# Reading a minibinder's interface with a RusA family endodeoxyribonuclease

The target is a RusA family crossover junction endodeoxyribonuclease, or one domain of it: MTTPQNKTIAFTVPGEPTAKGRARSTKSGRHYTPDKTARYENLVKIIASQAMSDAFPFTVSGVDEFSHKNDIERLFTGAVILTFRAFFSVPESWSAKKKKSCLLGEIYPTKKPDIDNIEKALLDGMNGVVWRDDVQVVDVIKSKRFGSPARVEVEVTAL

The starting binder has 86 residues: MSKGKPTKEDILEAVEEAIETIEKITKILYSAKKEFEKIMKKAKKAGGSAKKAREVAREGKSEVVKVIGELFLSLQALDKIEDKLQ

This is the structural model for those sequences.
Amino acid sequence: MTTPQNKTIAFTVPGEPTAKGRARSTKSGRHYTPDKTARYENLVKIIASQAMSDAFPFTVSGVDEFSHKNDIERLFTGAVILTFRAFFSVPESWSAKKKKSCLLGEIYPTKKPDIDNIEKALLDGMNGVVWRDDVQVVDVIKSKRFGSPARVEVEVTAL
Amino acid sequence: MSKGKPTKEDILEAVEEAIETIEKITKILYSAKKEFEKIMKKAKKAGGSAKKAREVAREGKSEVVKVIGELFLSLQALDKIEDKLQ
């Protein structure tokens, strides 16, 4: 029996894990993108796009990410598994002993943002970049931990 | 004439100016990323001997993406300063 051919991309989003912001941009501005919430989603999008470009640099037809009508070749088209690990920085005000326990994985970050909100920011940033629609995500494996540097490690596996 | 010590408001104003500057730099880097994409598109259409040029352009684009990530860290540091002052 051979290992099935799974296409997996992996990337790291630098910085403190960030949640999906609230929807304050309403009706009057059409293509208005909020500043702070949109920053993280835009970063996710750019980094994920690069990971897809690295994973699919060439095809038999020689398509690149800039084909004007055919984006299917750059997107996972079937069911995918999303895995992410969010690493929060240890508060600088904590004792040296407590900081060490955090980095050893003995103390967990039980603070905002909620893991579901981090997930939502990742899904929104990857829509149209990794997959066409996040309905394709059939499993999510996720965690919050302390770590240095603060980051979110992301993997997407096509089934 | 008040030339005393900077206030919290003075510091917050400086933070806002720094945020604006870094966001402007980030927008310029997005444009640089687009220029590499344009090079890749032209190299793809040229085919043949331009294959190497396309690969190098992709590497250059990747480096621009890395810089955008580093600037994001700077923006988060500025956000943290705002949080500590409010």
């Amino acid at each position: 029996m051979t290992t099935p051919q799974n296409k997996t991309i992996a990337f790291t989003v630098p910085g403190e894990p960030t949640a999906k912001g609230r929807a304050r941009s309403t009706k009057s501005g059409r293509h208005y993108t909020p500043d702070k919430t949109a920053r993280y989603e835009n970063l996710v999008k750019i980094i994920a796009s690069q990971a897809m470009s690295d994973a699919f640099p060439f095809t038999v037809s020689g398509v690149d990410e800039f084909s004007h009508k055919n984006d299917i070749e750059r997107l996972f088209t079937g069911a995918v598994i999303l895995t992410f690990r969010a690493f929060f920085s240890v508060p600088e005000s904590w004792s040296a002993k407590k900081k060490k326990s955090c980095l050893l994985g003995e103390i967990y970050p039980t603070k905002k943002p909620d893991i579901d909100n981090i997930e939502k920011a990742l899904l929104d940033g990857m829509n149209g970049v990794v997959w066409r629609d996040d309905v394709q995500v059939v499993d999510v494996i996720k965690s919050k931990r302390f770590g240095s540097p603060a980051r979110v490690e992301v993997e997407v596996t096509a089934l | 004439m008040s030339k005393g010590k900077p206030t919290k408001e003075d510091i917050l104003e400086a933070v806002e100016e720094a945020i604006e500057t870094i966001e402007k730099i980030t927008k310029i880097l997005y444009s640089a990323k687009k220029e590499f994409e344009k090079i890749m598109k032209k190299a793809k259409k040229a085919g043949g001997s331009a294959k190497k040029a396309r690969e190098v352009a992709r590497e250059g684009k990747s480096e621009v993406v890395k810089v955008i990530g580093e600037l994001f860290l700077s923006l988060q540091a500025l956000d943290k300063i705002e949080d500590k002052l409010q």

The binder lays two helices across a largely helical site. Its Tyr30, Lys33, Val65 and Ile68 gather around target Ile46, while its Phe72 rests against target Arg39, Tyr40 and Leu43. On one side, binder Leu73 and Gln76 meet the target's Pro14–Glu16 loop; on the other, binder Arg54 reaches the loop at target Pro57. All structures and binding effects here come from computation, not measurement.

Each step is compared with the reference, meaning the best design so far. Mutations always refer to the binder.

## The two flanking loops

In the event of Glu23→Gln plus Gln76→His, predicted affinity falls sharply. In the reference, binder Glu23 forms a salt bridge with target Arg39, and binder Gln76 hydrogen-bonds to target Thr18 and the Glu16 backbone. The variant cannot be placed reliably, so its contacts are unknown.

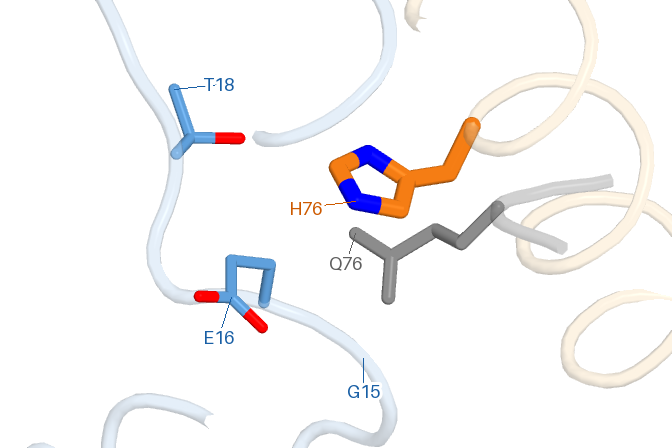
Gln76→His, with the old side chain gray, the new one orange, and target Gly15, Glu16 and Thr18 blue. The close-ups each come from a single predicted structure, whose polar contacts are dashed; the discussion ignores those that don't recur across predictions.

On this prediction, Arg54→His with Gln76→His would make binding much weaker. The original arginine hydrogen-bonds to the backbone of target Pro57, and again no trustworthy pose emerges. The shared His76 is the natural suspect, though neither step tests it alone.

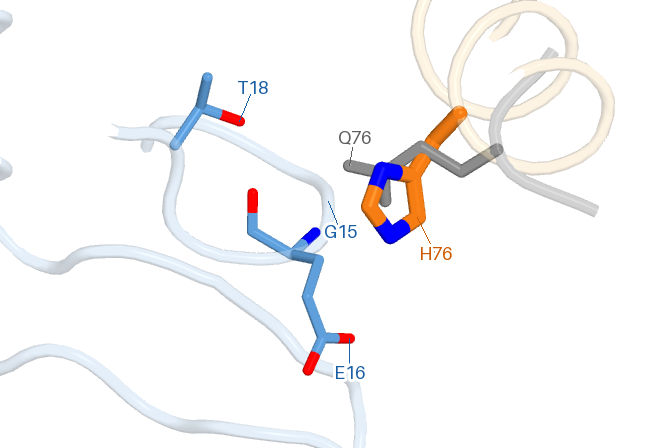
Gln76→His beside target Gly15, Glu16 and Thr18.

With Lys44→Glu and Arg54→Tyr, modelled binding improves. Binder Lys44 has no steady partner, whereas Glu44 pairs with target Arg74 and leans on target Phe58. Binder Tyr54 trades the Pro57 hydrogen bond for contact with that same ring. Charge pairing and aromatic packing could both help, and the pose shifts too. Both mutations enter the reference.

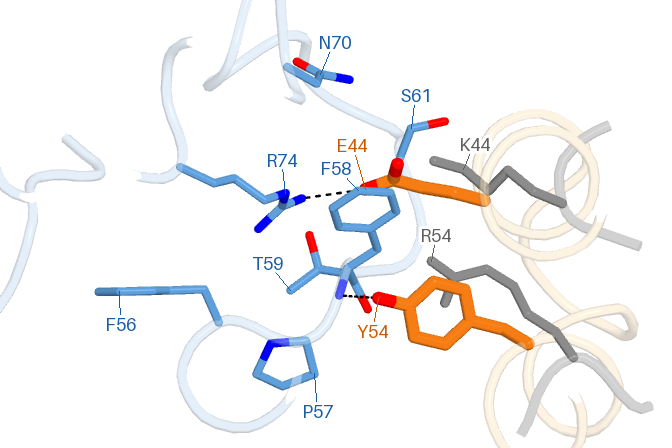
Lys44→Glu and Arg54→Tyr near target Pro57, Phe58 and Arg74.

## Around the target helix and its edges

What Glu16→His plus Ile68→Thr does to predicted binding is essentially nothing. Binder His16 finds target Arg24, while the smaller, polar Thr68 only grazes target Ile46, where isoleucine packs. Gains and losses may cancel. As with every tie, the reference stays.

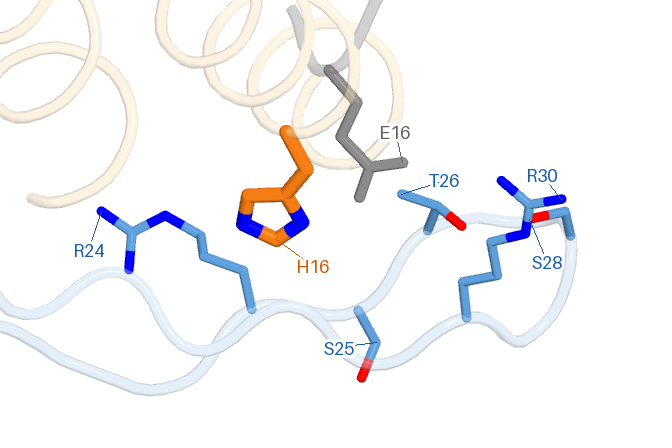
Glu16→His near target Arg24, Thr26 and Arg30.

In silico, Ile19→Val with Glu20→Lys should not appreciably alter affinity. Binder position 19 just brushes target Arg39 either way, and position 20 has no lasting contact, which probably explains why a charge reversal is tolerated.

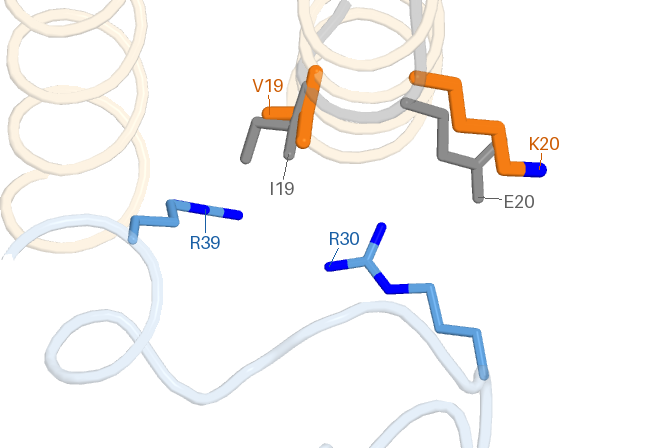
Ile19→Val and Glu20→Lys with target Arg30 and Arg39.

Given Tyr54→Trp and Gln76→Asn, affinity is expected to decrease. Tryptophan still lies against target Phe58. Asparagine, one carbon shorter than glutamine, keeps the bond to the target's Glu16 backbone but loses the Thr18 bond and the packing along Gly15 and Glu16. Shorter reach is a plausible cause, though the larger ring may contribute.

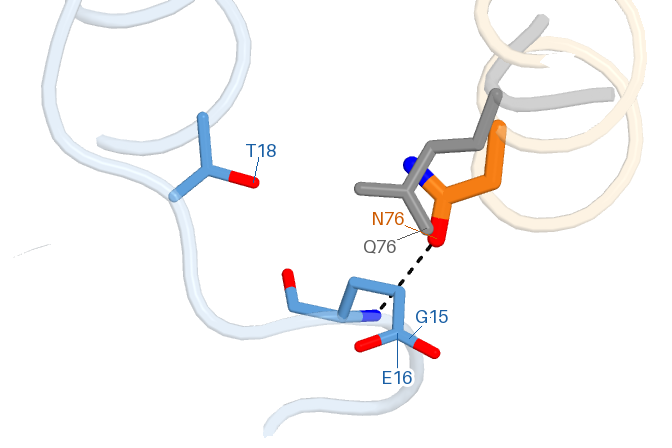
Gln76→Asn beside target Gly15, Glu16 and Thr18.

As modelled, Glu23→Asp with Glu44→Ala would leave binding about the same. Aspartate keeps the contacts with target Pro34 and Arg39, although binder Asp79 loses its bridge to that arginine. Alanine gives up target Phe58 and Arg74, so those Glu44 contacts seem dispensable in this background.

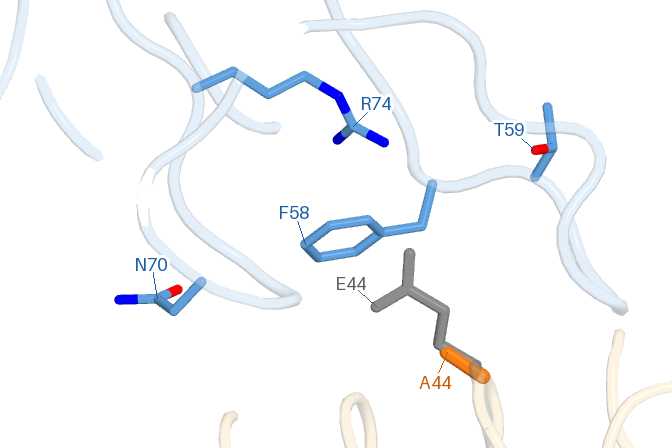
Glu44→Ala near target Phe58 and Arg74.

With Phe72→Asp and Glu82→Lys, predicted binding weakens drastically. The phenyl ring spans target Arg39, Tyr40 and Leu43, but aspartate reaches only Leu43. Binder position 82 has no steady partner in either form, so the likely cost is replacing a broad hydrophobic surface with a charge beside a leucine.

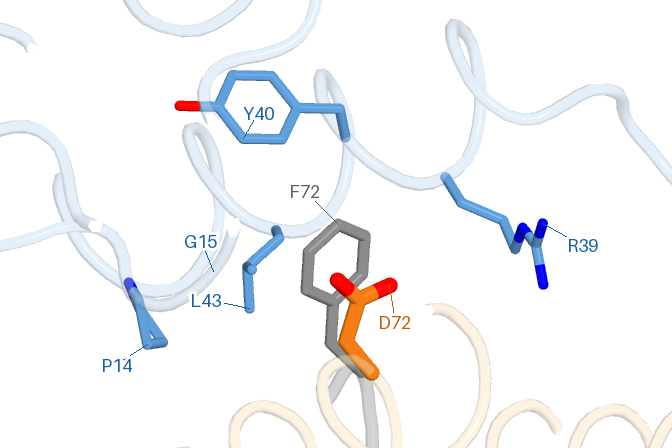
Phe72→Asp against target Arg39, Tyr40 and Leu43.

What Gln76→Phe plus Asp79→Ser does to computed binding is reduce it severely. Phenylalanine cannot supply glutamine's side-chain hydrogen bonds, and serine lacks the charge that binder Asp79 offers to target Arg39 and nearby Lys36. This is reasoning from the old contacts, since the variant has no dependable pose.

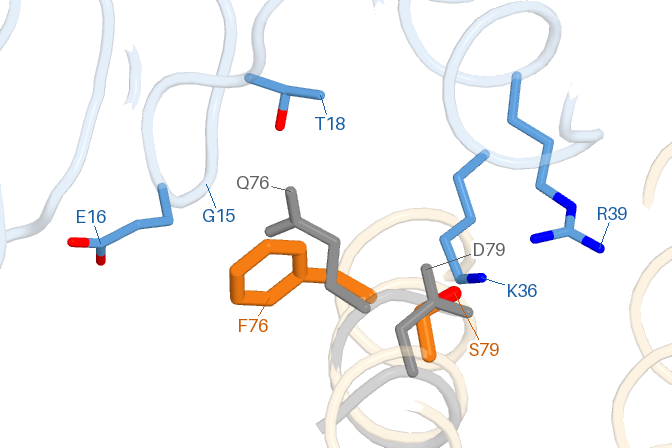
Gln76→Phe and Asp79→Ser with target Glu16, Thr18, Lys36 and Arg39.

In silico, Glu16→Lys with Gly69→Ala should leave affinity roughly unchanged. Binder position 16 loses only a glancing contact with target Thr26. The added methyl at binder position 69 apparently fits, but still only skims target Pro14 and Leu43.

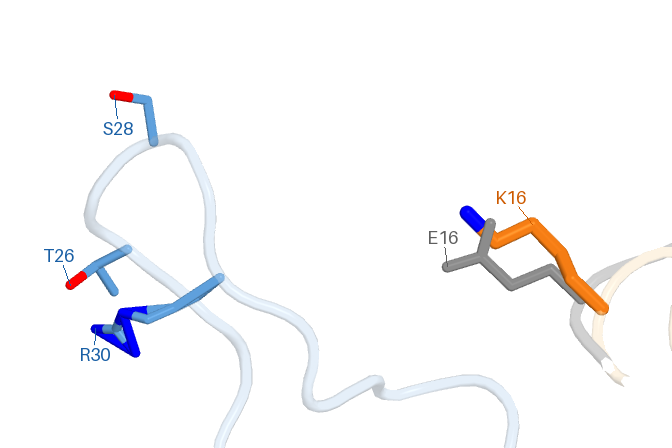
Binder Glu16→Lys near target Thr26, Ser28 and Arg30.

## The binder's connecting loop and second helix

In the event of Gly48→Glu plus Ser74→Tyr, affinity is predicted to increase. Neither makes a substantial contact: binder Glu48 brushes target Phe58 and Val60, and binder Tyr74 has no steady partner. Elsewhere, binder Glu44 gains packing against target Thr59 and a backbone-to-backbone hydrogen bond with target Ser61, and binder Lys61 bonds to target Ser49. The benefit may therefore be indirect. Both mutations are carried forward.

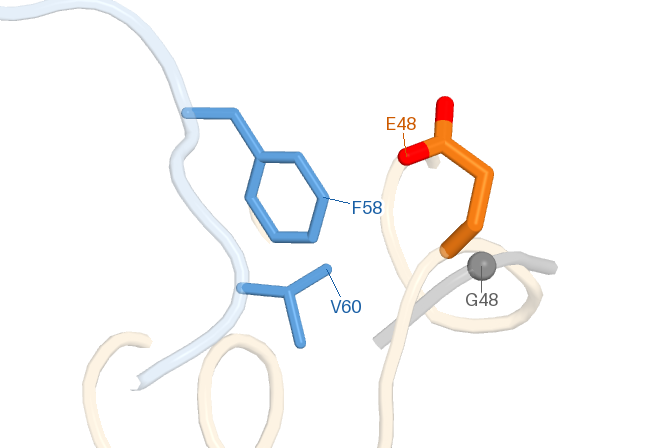
Gly48→Glu beside target Phe58 and Val60.

On this prediction, Val65→Leu with Leu73→Phe would make binding far weaker. Binder Leu65 keeps target Ile46 and Gln50 but loses Ile47, while binder Phe73 adds target Gly15 to its Pro14 contact. Farther off, binder Glu44 lets go of target Thr59 and Ser61. Extra bulk may be changing how the helices sit.

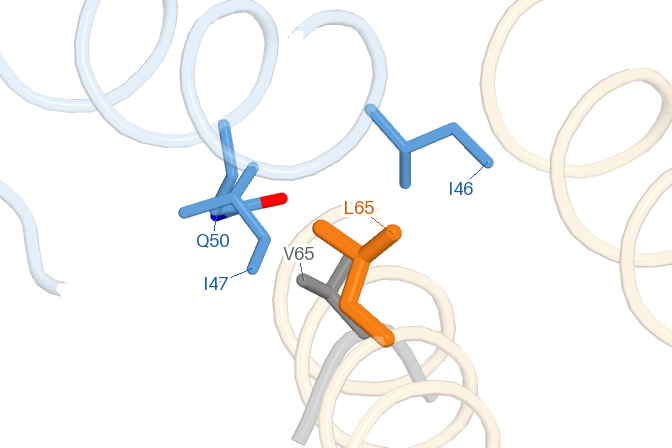
Val65→Leu against target Ile46, Ile47 and Gln50.

With Ser62→Tyr and Asp83→Tyr, modelled binding weakens. Binder position 62 exchanges its backbone hydrogen bond to target Gln50 for packing, and position 83 exchanges a salt bridge with target Lys36 for a faint touch on target Arg24. The rings apparently do not repay the lost polar interactions.

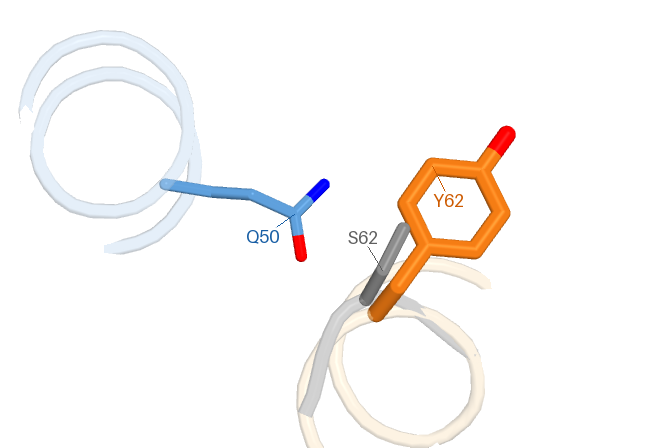
Ser62→Tyr beside target Gln50.

## Across both binder helices

What Glu16→Leu plus Glu44→Asp does to predicted binding is cut it sharply. Binder position 16 is marginal to begin with. Asp44 retains the charge but leaves target Phe58, Thr59, Ser61 and Arg74 for target Ile72. Since alanine is tolerated earlier, lost contacts are an incomplete explanation: position 44 may matter more in this reference, or aspartate, a poor helix former, may disturb the backbone.

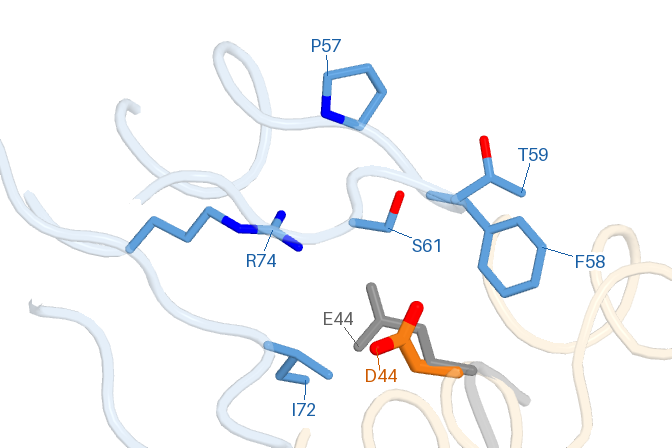
Glu44→Asp among target Phe58, Thr59, Ser61, Ile72 and Arg74.

In silico, Glu23→Tyr with Lys80→Asn should make little difference to affinity. Tyrosine loses the salt bridge but lies along target Thr33, Pro34 and Arg39, so packing may substitute for charge. Binder position 80 gives up only faint contacts with target Glu16 and Ser89.

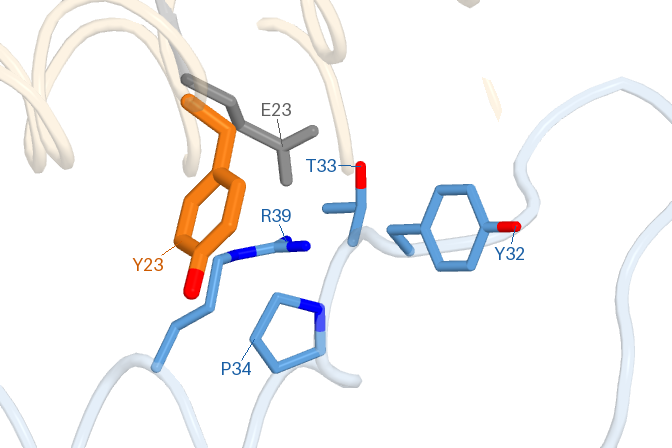
Glu23→Tyr near target Thr33, Pro34 and Arg39.

Given Glu48→Gly and Phe72→Tyr, affinity is expected to drop steeply. Tyrosine keeps the same target partners, Arg39, Tyr40 and Leu43, though its hydroxyl may be costly to bury. With glycine back in the loop, binder Glu44 also loses target Thr59 and Ser61. Either mutation could be responsible.

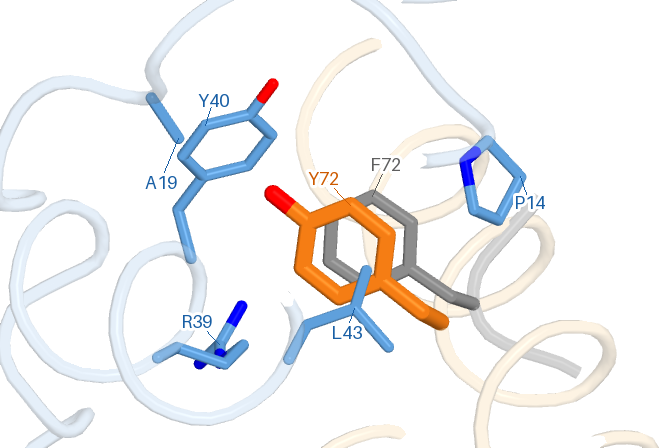
Phe72→Tyr against target Arg39, Tyr40 and Leu43.

As modelled, Glu44→His with Leu73→Tyr would make binding much weaker. Histidine keeps target Phe58 and bonds to the Thr59 backbone, but forfeits target Arg74 and Ser61. Tyrosine adds hydrogen bonds to the backbones of target Gly15 and Ala150. Those additions do not rescue the pair, and the ring itself may be too bulky.

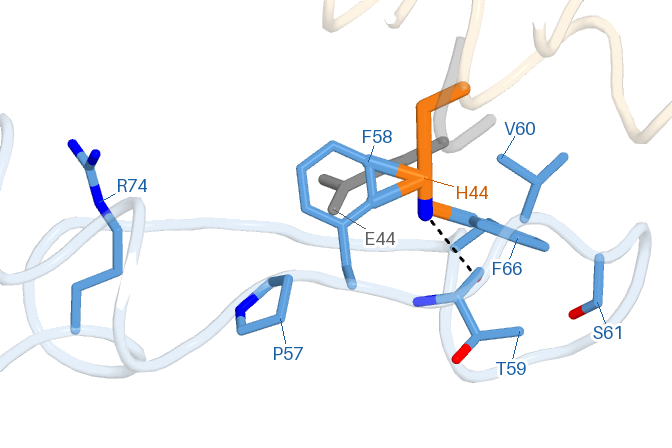
Glu44→His among target Phe58, Thr59, Ser61 and Arg74.

With Tyr54→Arg and Lys61→Arg, predicted binding weakens. Binder Arg61 gains a salt bridge to target Asp54 but drops the bond to target Ser49. Binder positions 54 and 51 both leave target Phe58, and binder Glu44 loses target Thr59 and Ser61. This suggests that the tyrosine helps seat the binder against that loop.

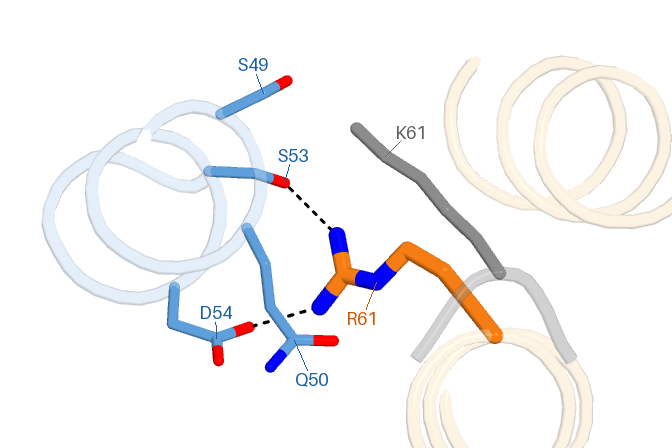
Lys61→Arg near target Ser49, Gln50, Ser53 and Asp54.

## The whole interface

The best design carries Lys44→Glu, Gly48→Glu, Arg54→Tyr and Ser74→Tyr, has a confidently modelled interface, and is predicted to bind far better than the start: MSKGKPTKEDILEAVEEAIETIEKITKILYSAKKEFEKIMKKAEKAGESAKKAYEVAREGKSEVVKVIGELFLYLQALDKIEDKLQ

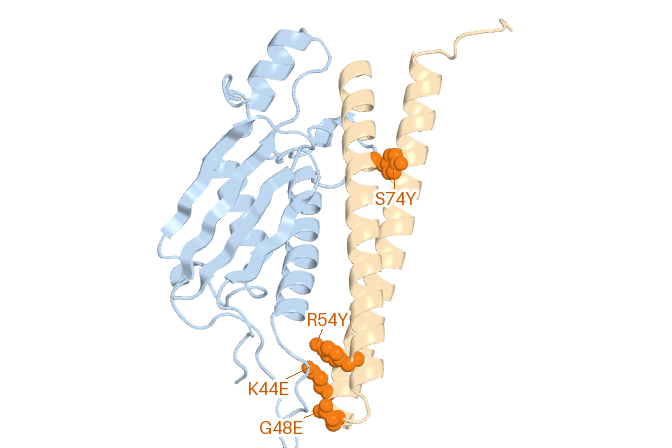
The final complex, with the target pale blue, the binder pale orange and side chains that differ from the start as orange spheres.

Because mutations come in pairs, preferences at single positions are inferences. The predictions favor a closely fitted hydrophobic center: binder Phe72 across target Arg39, Tyr40 and Leu43, binder Val65 on target Ile46 and Ile47, and binder Leu73 on target Pro14. Variants with charge or extra bulk at these positions all fare much worse. Beside them, binder Gln76 offers a long amide to the target's Glu16 backbone, and every variant replacing it loses ground.

At the target's Phe58 loop, the predictions favor binder Tyr54 for aromatic packing and Glu44 for reaching target Arg74, along with the Glu48 and Tyr74 pair. In that background, aspartate and histidine at binder position 44 are best avoided. Around the rim, the favored design keeps binder Lys61 and Ser62 for hydrogen bonds, and binder Asp79 and Asp83 facing target Arg39 and Lys36. Binder position 23 appears to accept an acid or tyrosine, and positions 19, 20 and 80 seem to leave room for variation.